Changing a nanobody's contacts with a MurR/RpiR family regulator

The surface covered by this nanobody is a largely helical patch on a MurR/RpiR family transcriptional regulator from Shinella, with aromatic and aliphatic side chains set among polar ones. All structures and effects described here came from computer prediction, and none was confirmed by experiment.

Target sequence, possibly one domain of the full protein: MPTIQKLKEQIARGEHSFGVEQQRALSLLFDHPDVAAFGRLPSVANRCGVSQTTIVHLAKKAGFLGFKEMRAAFQRHLLERSSYCSPQGSVD

Starting nanobody: QVQLQESGGGLVQAGGSLRLSCAASGNISSILAMGWYRQAPGKEREFVAAIIRRGRTFYADSVKGRFTISRDNAKNTVYLQMNSLKPEDTAVYYCASDLQEYWGQGTQVTVSS

Computed backbone of the complex, before any changes:
Amino acid sequence: MPTIQKLKEQIARGEHSFGVEQQRALSLLFDHPDVAAFGRLPSVANRCGVSQTTIVHLAKKAGFLGFKEMRAAFQRHLLERSSYCSPQGSVD
Amino acid sequence: QVQLQESGGGLVQAGGSLRLSCAASGNISSILAMGWYRQAPGKEREFVAAIIRRGRTFYADSVKGRFTISRDNAKNTVYLQMNSLKPEDTAVYYCASDLQEYWGQGTQVTVSS
Repeated sequence: MPTIQKLKEQIARGEHSFGVEQQRALSLLFDHPDVAAFGRLPSVANRCGVSQTTIVHLAKKAGFLGFKEMRAAFQRHLLERSSYCSPQGSVD
Repeated sequence: QVQLQESGGGLVQAGGSLRLSCAASGNISSILAMGWYRQAPGKEREFVAAIIRRGRTFYADSVKGRFTISRDNAKNTVYLQMNSLKPEDTAVYYCASDLQEYWGQGTQVTVSS
């Protein structure tokens, strides 16, 4: 299972071929990791503006078994990174 | 193993306030995050609020500005202060820890109009 840091590195090296909607969803989740970390599949899909199936497929493409494993990776990412947080009093 | 025990639920009128408590016991030295989730009848369980060990907090948009999560490390207890309650806040509130691995039994919050 990749870490979020490793996934970002793999994407930067061109090791993944995500569709346009998947790239947009991942960009949102990287900017707001709390969305994936604390959300449930329906709410994450809604927040990203994509279907639940799109979220499951991007998780599998990224090397996760499914959404639950990707959520766990974002949770660990948040706990490790104090500098990657939303400003005080802003949206998630 | 970690055990979580919620308390503080009840019946309250709209506009009122409640404070939920979640006491943690067992192997608590490794707890990194605690949070609150809620489930209304016929709906999916949804995120409400979380606090991580560094004290940073996170809130669902629907409760931001009305609910406050806090932690008392001496008592190993996390609190959810719920102000300006609305009927749509009616739900069973669950405490959860670390990657949603440990859950409490839930406490009912009912907000009457």

Numbering runs sequentially along each chain and follows no antibody scheme. In the starting model, binder Phe47, Ala50 and Phe58 lay against target Phe38, and Phe58 also reached target Asp34 and Leu78. Binder Leu32 and Ile52 met target Leu79, while binder Leu99 rested on target Gln75. Binder Gln100 hydrogen-bonded to target Arg40, which also had the like charge of binder Arg45 nearby, and binder Lys64 formed a salt bridge with target Asp92.

Changes always refer to the nanobody. Each variant was compared with the parent sequence, meaning the best design up to that point.

1. Leu32Trp replaced the CDR1 leucine that lay against target Leu79. Computed binding went down, and the parent sequence was kept. The model could not place this variant on the target with confidence, so there were no new contacts to interpret. A large, rigid indole may be hard to fit where a leucine had sat.

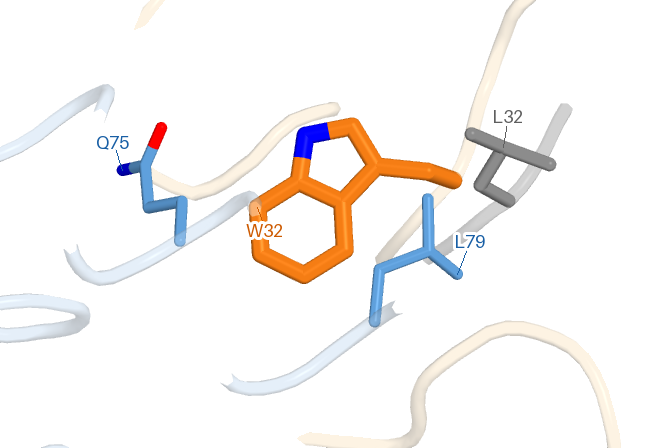
Leu32Trp near target Gln75 and Leu79, with the old side chain in gray, the new one in orange and target residues in blue. Here and below, any dashes link polar atoms that lie close in one sampled model; only those that persist from model to model count as bonds in the text.

2. Ala50Glu changed a CDR2 residue whose methyl group touched target Phe38. It was predicted to destabilize the complex and was dropped. Again, no reliable binding arrangement emerged. Glutamate adds both length and charge, and either could be costly beside an aromatic ring, especially if the carboxylate has to give up its surrounding water.

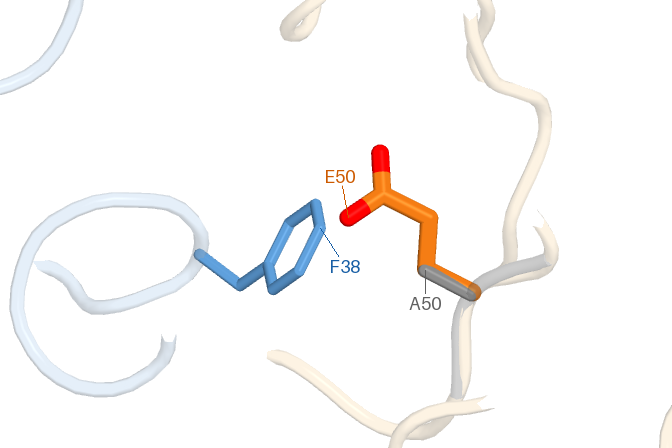
Ala50Glu beside target Phe38, with the variant superimposed on the parent's pose.

3. Ala33Met lengthened a CDR1 side chain that had only grazed target Leu79. Predicted affinity increased, and this variant became the parent sequence. The methionine reached target Phe38, Gln75 and Leu79, while the nanobody shifted on the target and binder Ile52 lost its packing against Leu79. A flexible, nonpolar chain probably filled space that alanine had left open, enough to outweigh that loss.

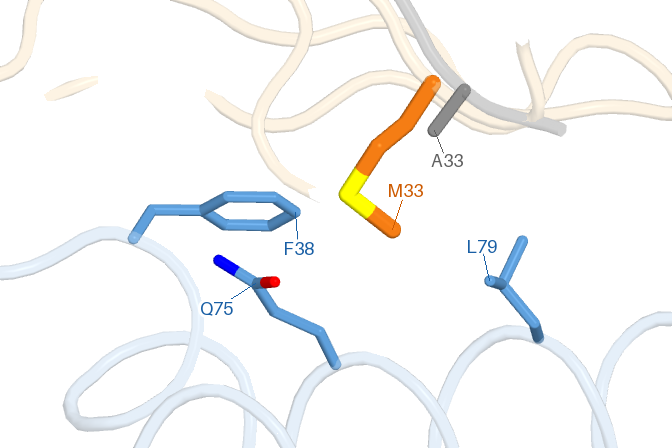
Ala33Met with target Phe38, Gln75 and Leu79.

4. Met33Ala, Ile52Leu, Arg56Lys and Leu99Phe were made together. Met33 had been touching target Phe38, Gln75 and Leu79, and Leu99 in CDR3 shared the last two of these. In CDR2, Ile52 only brushed target Phe38, Leu78, Leu79 and Ser82, and Arg56 was similarly marginal against target Leu78, Ser82 and Gln88. Predicted binding improved, and all four changes were carried forward.

The pose shifted again. Phe99 now covered target Ala37, Phe38, Gln75 and Leu79, Leu52 settled against target Leu78 and Leu79, and binder Gln100 gained a hydrogen bond to target Arg71. Neither Ala33 nor Lys56 held a consistent contact. The phenyl ring may have taken over the methionine's job from another direction, although this variant alone could not assign credit to any one change.

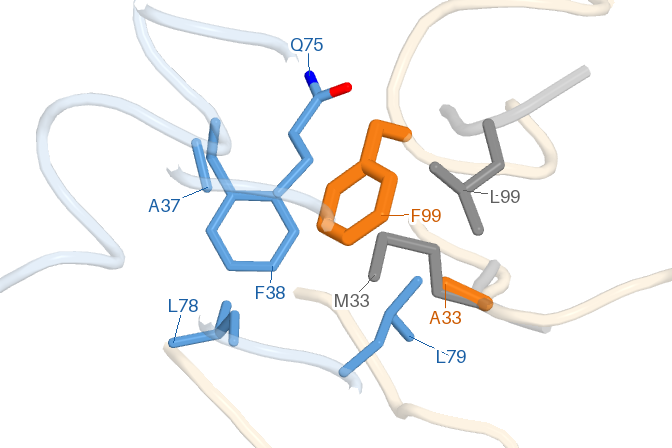
Leu99Phe and Met33Ala near target Ala37, Phe38, Gln75, Leu78 and Leu79, with the earlier binder superimposed on the new pose.

5. Phe58Trp enlarged the CDR2 aromatic that rested on target Asp34, Phe38 and Leu78. Predicted affinity decreased, so Phe58 stayed. Tryptophan touched the same target residues, and the contacts therefore did not explain the decline. Its extra bulk found no new partner and may simply have fitted less comfortably.

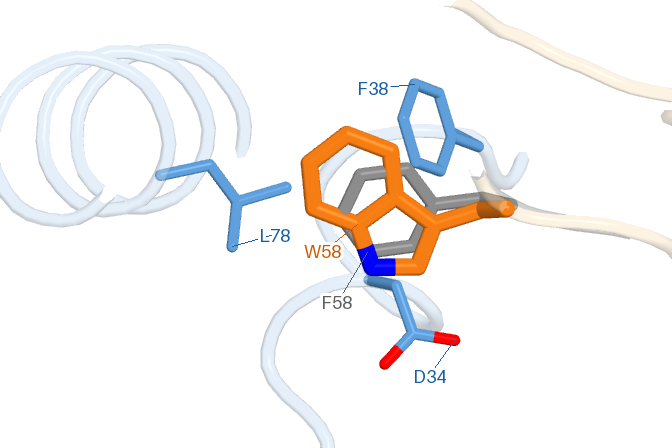
Phe58Trp with target Asp34, Phe38 and Leu78.

6. Phe99Leu restored the original CDR3 residue in place of the ring spanning target Ala37, Phe38, Gln75 and Leu79. Computed binding went down sharply, and the change was discarded. Leucine kept the other contacts but no longer reached Ala37. Hydrogen bonds also disappeared between binder Tyr37 and the backbone of target Phe38, and between binder Gln100 and target Arg71. This reversal isolated position 99 and suggested that the ring had contributed to the gain in variant 4, perhaps by both filling the site and positioning nearby polar groups.

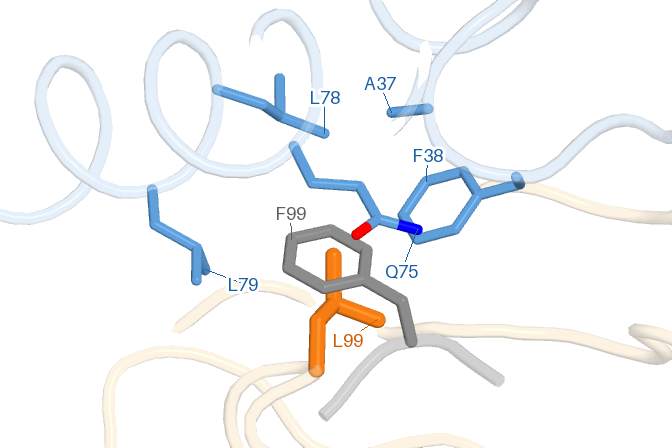
Phe99Leu with target Ala37, Phe38, Gln75, Leu78 and Leu79.

7. Leu52Thr, Lys56Arg, Phe58Tyr and Phe99Val were combined. In the parent sequence, Leu52 lay on target Leu78 and Leu79, Lys56 had no regular partner, Phe58 met target Asp34, Phe38 and Leu78, and Phe99 covered target Ala37, Phe38, Gln75 and Leu79. The set was predicted to destabilize the complex severely, and none of it was kept. No trustworthy pose was found. Shrinking two hydrophobic side chains at once was a plausible cause, but their effects could not be separated from those of the tyrosine or arginine.

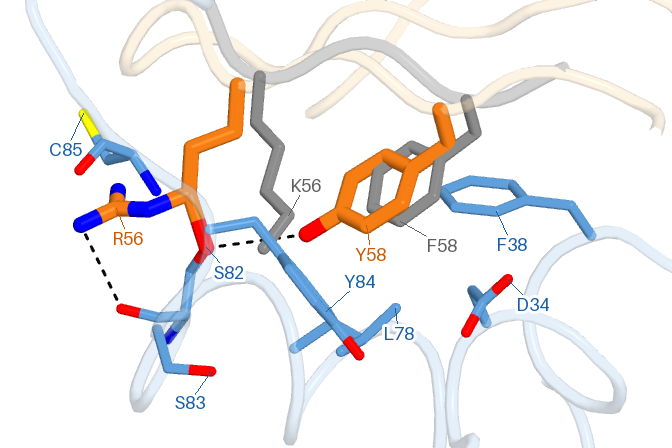
Phe58Tyr and Lys56Arg near target Asp34, Phe38, Leu78, Ser82, Ser83, Tyr84 and Cys85.

8. Asp98Asn removed a negative charge from a CDR3 residue that had no persistent contact with the target. Predicted binding improved, making this the new parent sequence. Asn98 did not engage the target either, but hydrogen bonds nearby were rearranged. Binder Gln100 gained one to target Gln75 and lost the one to target Arg71, and binder Tyr37 lost its bond to the backbone of target Phe38. The benefit was presumably indirect, through loop shape or electrostatics, and the contacts did not settle which.

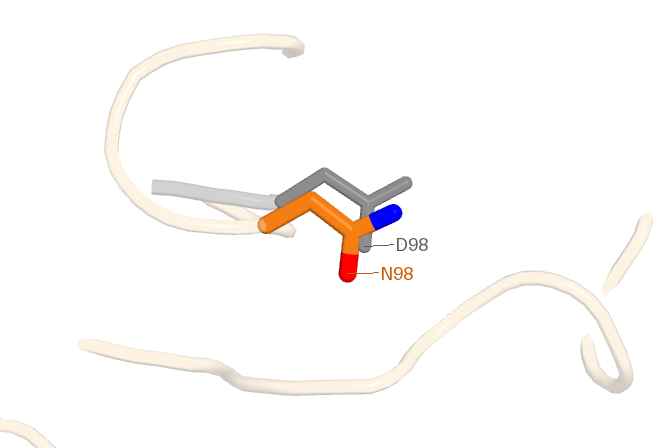
Asp98Asn, with no target residue close enough to be drawn.

9. Ala50Gln put a longer, neutral polar side chain in place of the alanine next to target Phe38. Predicted affinity fell steeply, and alanine was retained. Glutamine still touched Phe38, but binder Phe99 lost its contact with target Ala37. Since an uncharged residue also did poorly here, the glutamate's charge in variant 2 was unlikely to be the whole problem. Crowding would fit both results.

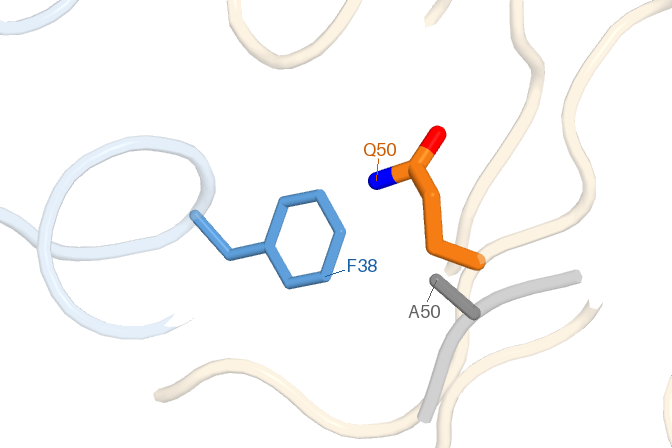
Ala50Gln beside target Phe38.

10. Leu52Ser changed the CDR2 leucine, which in the current parent sequence rested on target Leu78. Predicted binding was greatly reduced, and the variant was set aside. The model no longer settled on a convincing complex. Serine is short and polar, so it probably could not replace the hydrophobic cover that leucine gave Leu78. Threonine at this position may have caused similar trouble in variant 7.

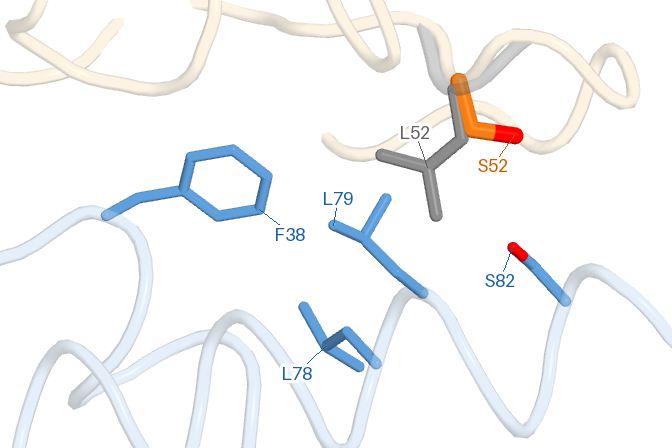
Leu52Ser near target Phe38, Leu78, Leu79 and Ser82, with the variant superimposed on the parent's pose.

11. Leu32Phe introduced an aromatic ring at the CDR1 position touching target Leu79. Computed binding dropped a long way, leaving the parent sequence in place. Phenylalanine still met Leu79, so no missing contact accounted for the result. Taken with the tryptophan in variant 1, it suggested that this position accommodates rigid rings poorly.

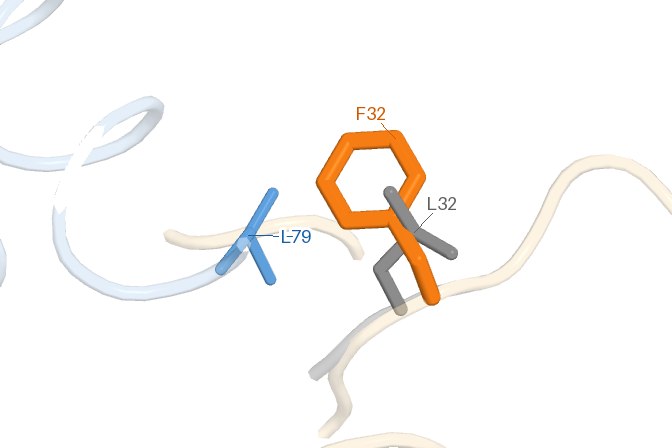
Leu32Phe beside target Leu79.

12. Phe99Val substituted a short, branched side chain for the ring lying across target Ala37, Phe38, Gln75 and Leu79. It was predicted to destabilize the complex strongly and was not adopted. Valine reached Phe38, Gln75 and Leu79 but not Ala37, and binder Gln100 lost its hydrogen bonds to target Gln75 and the Ala37 backbone. Hydrophobic character alone was apparently insufficient without the ring's length and breadth.

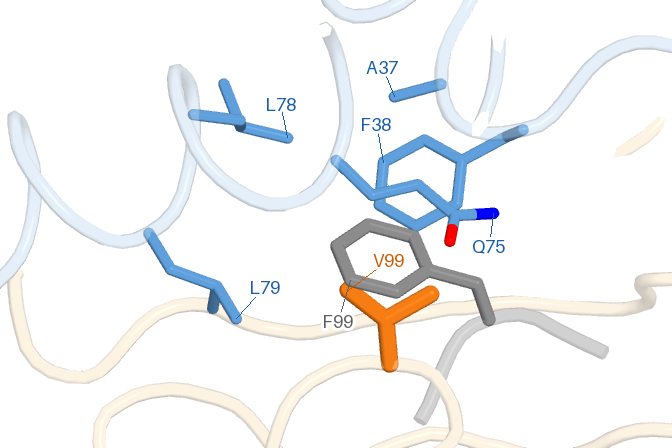
Phe99Val with target Ala37, Phe38, Gln75, Leu78 and Leu79.

13. Phe99Leu was tried again, now alongside Asn98, with the outgoing ring still touching target Ala37, Phe38, Gln75 and Leu79. Predicted affinity decreased sharply, and Phe99 remained. Leucine again fell short of Ala37, the nanobody shifted, and binder Gln100 lost its hydrogen bond to target Gln75. The preference for phenylalanine thus held with either aspartate or asparagine next door, probably for the same reason of reach.

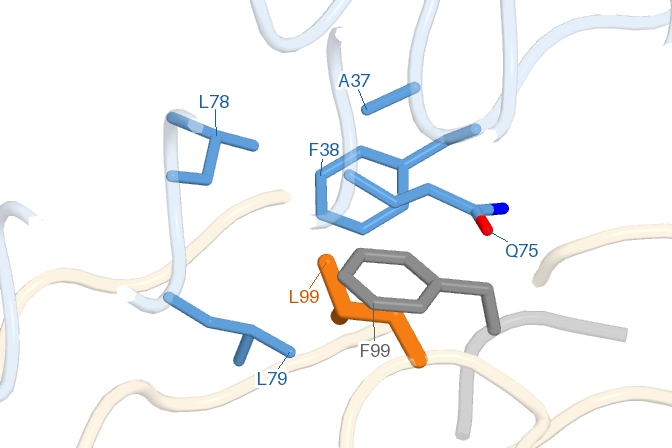
Phe99Leu in the Asn98 background, with target Ala37, Phe38, Gln75, Leu78 and Leu79.

14. Ile28Thr and Leu32Lys in CDR1 were combined with Leu52Ile and Lys56Arg in CDR2. Beforehand, Leu32 touched target Leu79 and Leu52 touched target Leu78, while Ile28 and Lys56 had no lasting contacts. Predicted binding was essentially unchanged, so the parent sequence was kept.

Lys32 still lay against Leu79, Ile52 met both Leu78 and Leu79, Arg56 skimmed target Leu78 and Ser82, and Thr28 remained unengaged. Binder Tyr37 regained its hydrogen bond to the backbone of target Phe38, while a salt bridge between binder Glu44 and target Arg40 was lost. Lysine's flexible hydrocarbon stem may have stood in for leucine, and isoleucine preserved the nonpolar bulk at position 52. Gains and losses could also have cancelled within the set.

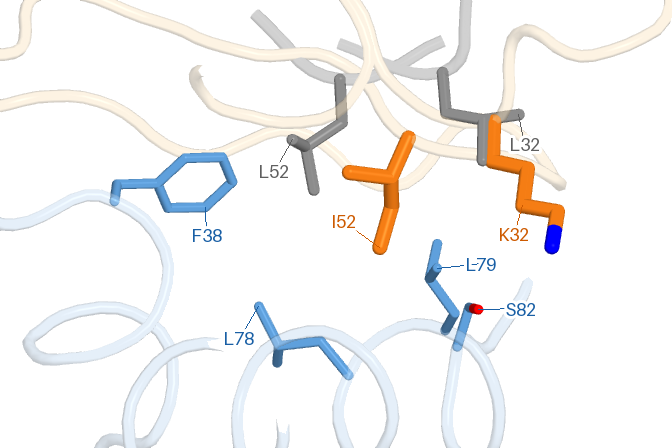
Leu52Ile and Leu32Lys near target Phe38, Leu78, Leu79 and Ser82.

15. Ala50Phe placed a large hydrophobic side chain where alanine met target Phe38. Computed binding went down markedly, and the change was rejected. The new ring did contact Phe38, but with no net benefit. Charged, neutral polar and aromatic replacements had now all fared worse than alanine, which pointed to limited room as the likeliest common cause.

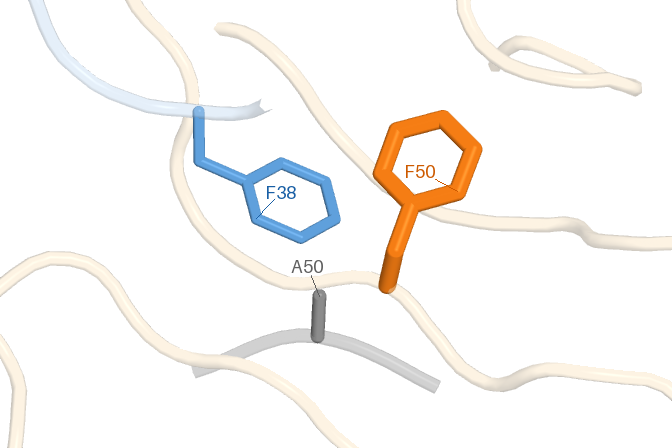
Ala50Phe beside target Phe38.

16. Leu32Arg, Leu52Ala, Phe99Leu and Gln100Arg were introduced together. Leu32 had touched target Leu79, Leu52 had touched target Leu78, and Phe99 had spanned target Ala37, Phe38, Gln75 and Leu79. Gln100 had hydrogen-bonded to target Gln75 and the Ala37 backbone. Predicted binding was much reduced, and the parent sequence stood. The variant could not be positioned reliably. Phe99Leu had already been costly by itself, and alanine at position 52 probably removed useful packing, so the result said little about either arginine.

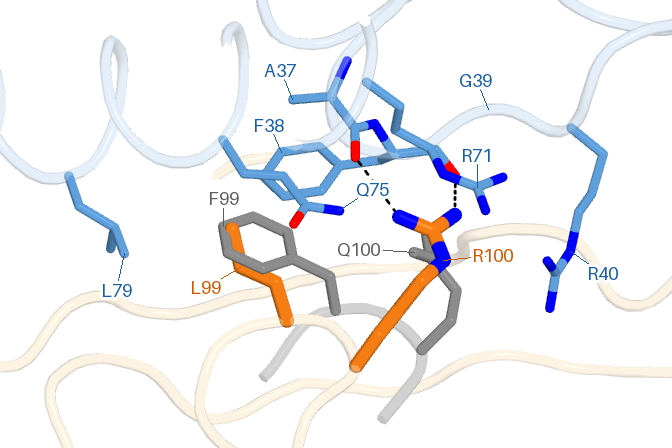
Phe99Leu and Gln100Arg near target Ala37, Phe38, Gly39, Arg40, Arg71, Gln75 and Leu79.

17. Arg54Lys exchanged one basic residue for another at a CDR2 position lying along target Ser82 and Ser83. Predicted affinity stayed about level, and arginine was kept. Lysine touched the same serines, suggesting that this contact did not depend on arginine's guanidinium group.

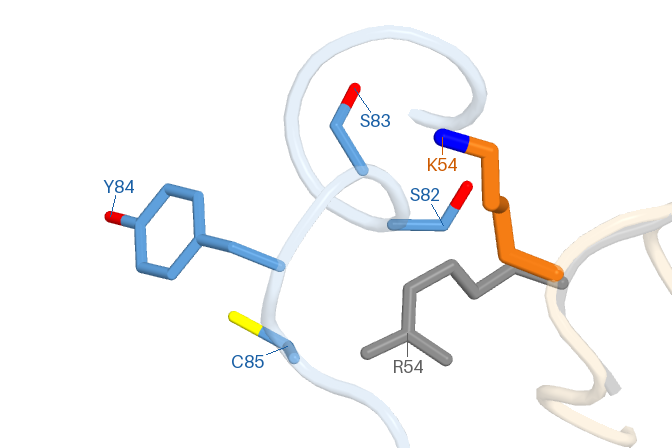
Arg54Lys with target Ser82, Ser83, Tyr84 and Cys85.

The best design overall was variant 8, which differed from the start by Ile52Leu, Arg56Lys, Asp98Asn and Leu99Phe. Its predicted binding was far better than that of the starting nanobody, and its interface was modelled with confidence.

Final nanobody: QVQLQESGGGLVQAGGSLRLSCAASGNISSILAMGWYRQAPGKEREFVAAILRRGKTFYADSVKGRFTISRDNAKNTVYLQMNSLKPEDTAVYYCASNFQEYWGQGTQVTVSS

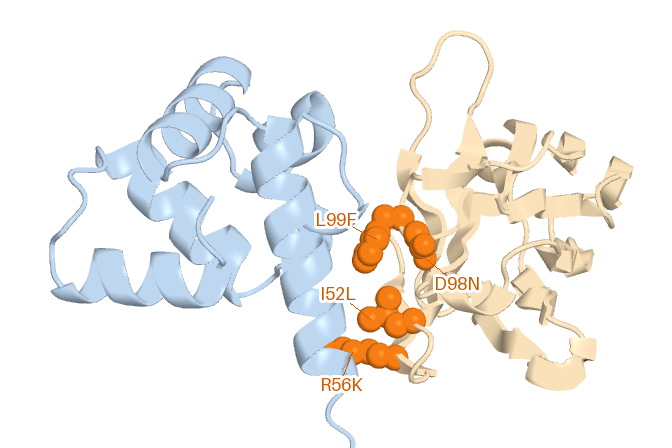
The whole final complex, with the target in pale blue, the binder in pale orange and side chains that differ from the start as orange spheres.

For this target, the predictions favored close-fitting nonpolar cover over its Phe38, Leu78 and Leu79. The clearest preference was for phenylalanine at binder position 99, where it reached target Ala37 as well as Phe38, Gln75 and Leu79. Around target Phe38, the favored arrangement had a small alanine at binder position 50 and phenylalanine at 58, with framework Phe47 also in contact but never varied. Binder position 52 suited leucine against target Leu78, and position 32 suited leucine against target Leu79. Isoleucine at 52 and lysine at 32 appeared tolerable, though only as part of a combined variant.

Among the binder's polar residues, neutral Asn98 was preferred to aspartate, and either arginine or lysine served at position 54. Binder Gln100 hydrogen-bonded to target Gln75 and the Ala37 backbone, and binder Glu44 paired with target Arg40, although neither was tested alone. The predictions argued against aromatic rings at binder position 32, larger side chains at 50, small or polar ones at 52, tryptophan at 58, and leucine or valine in place of the ring at 99.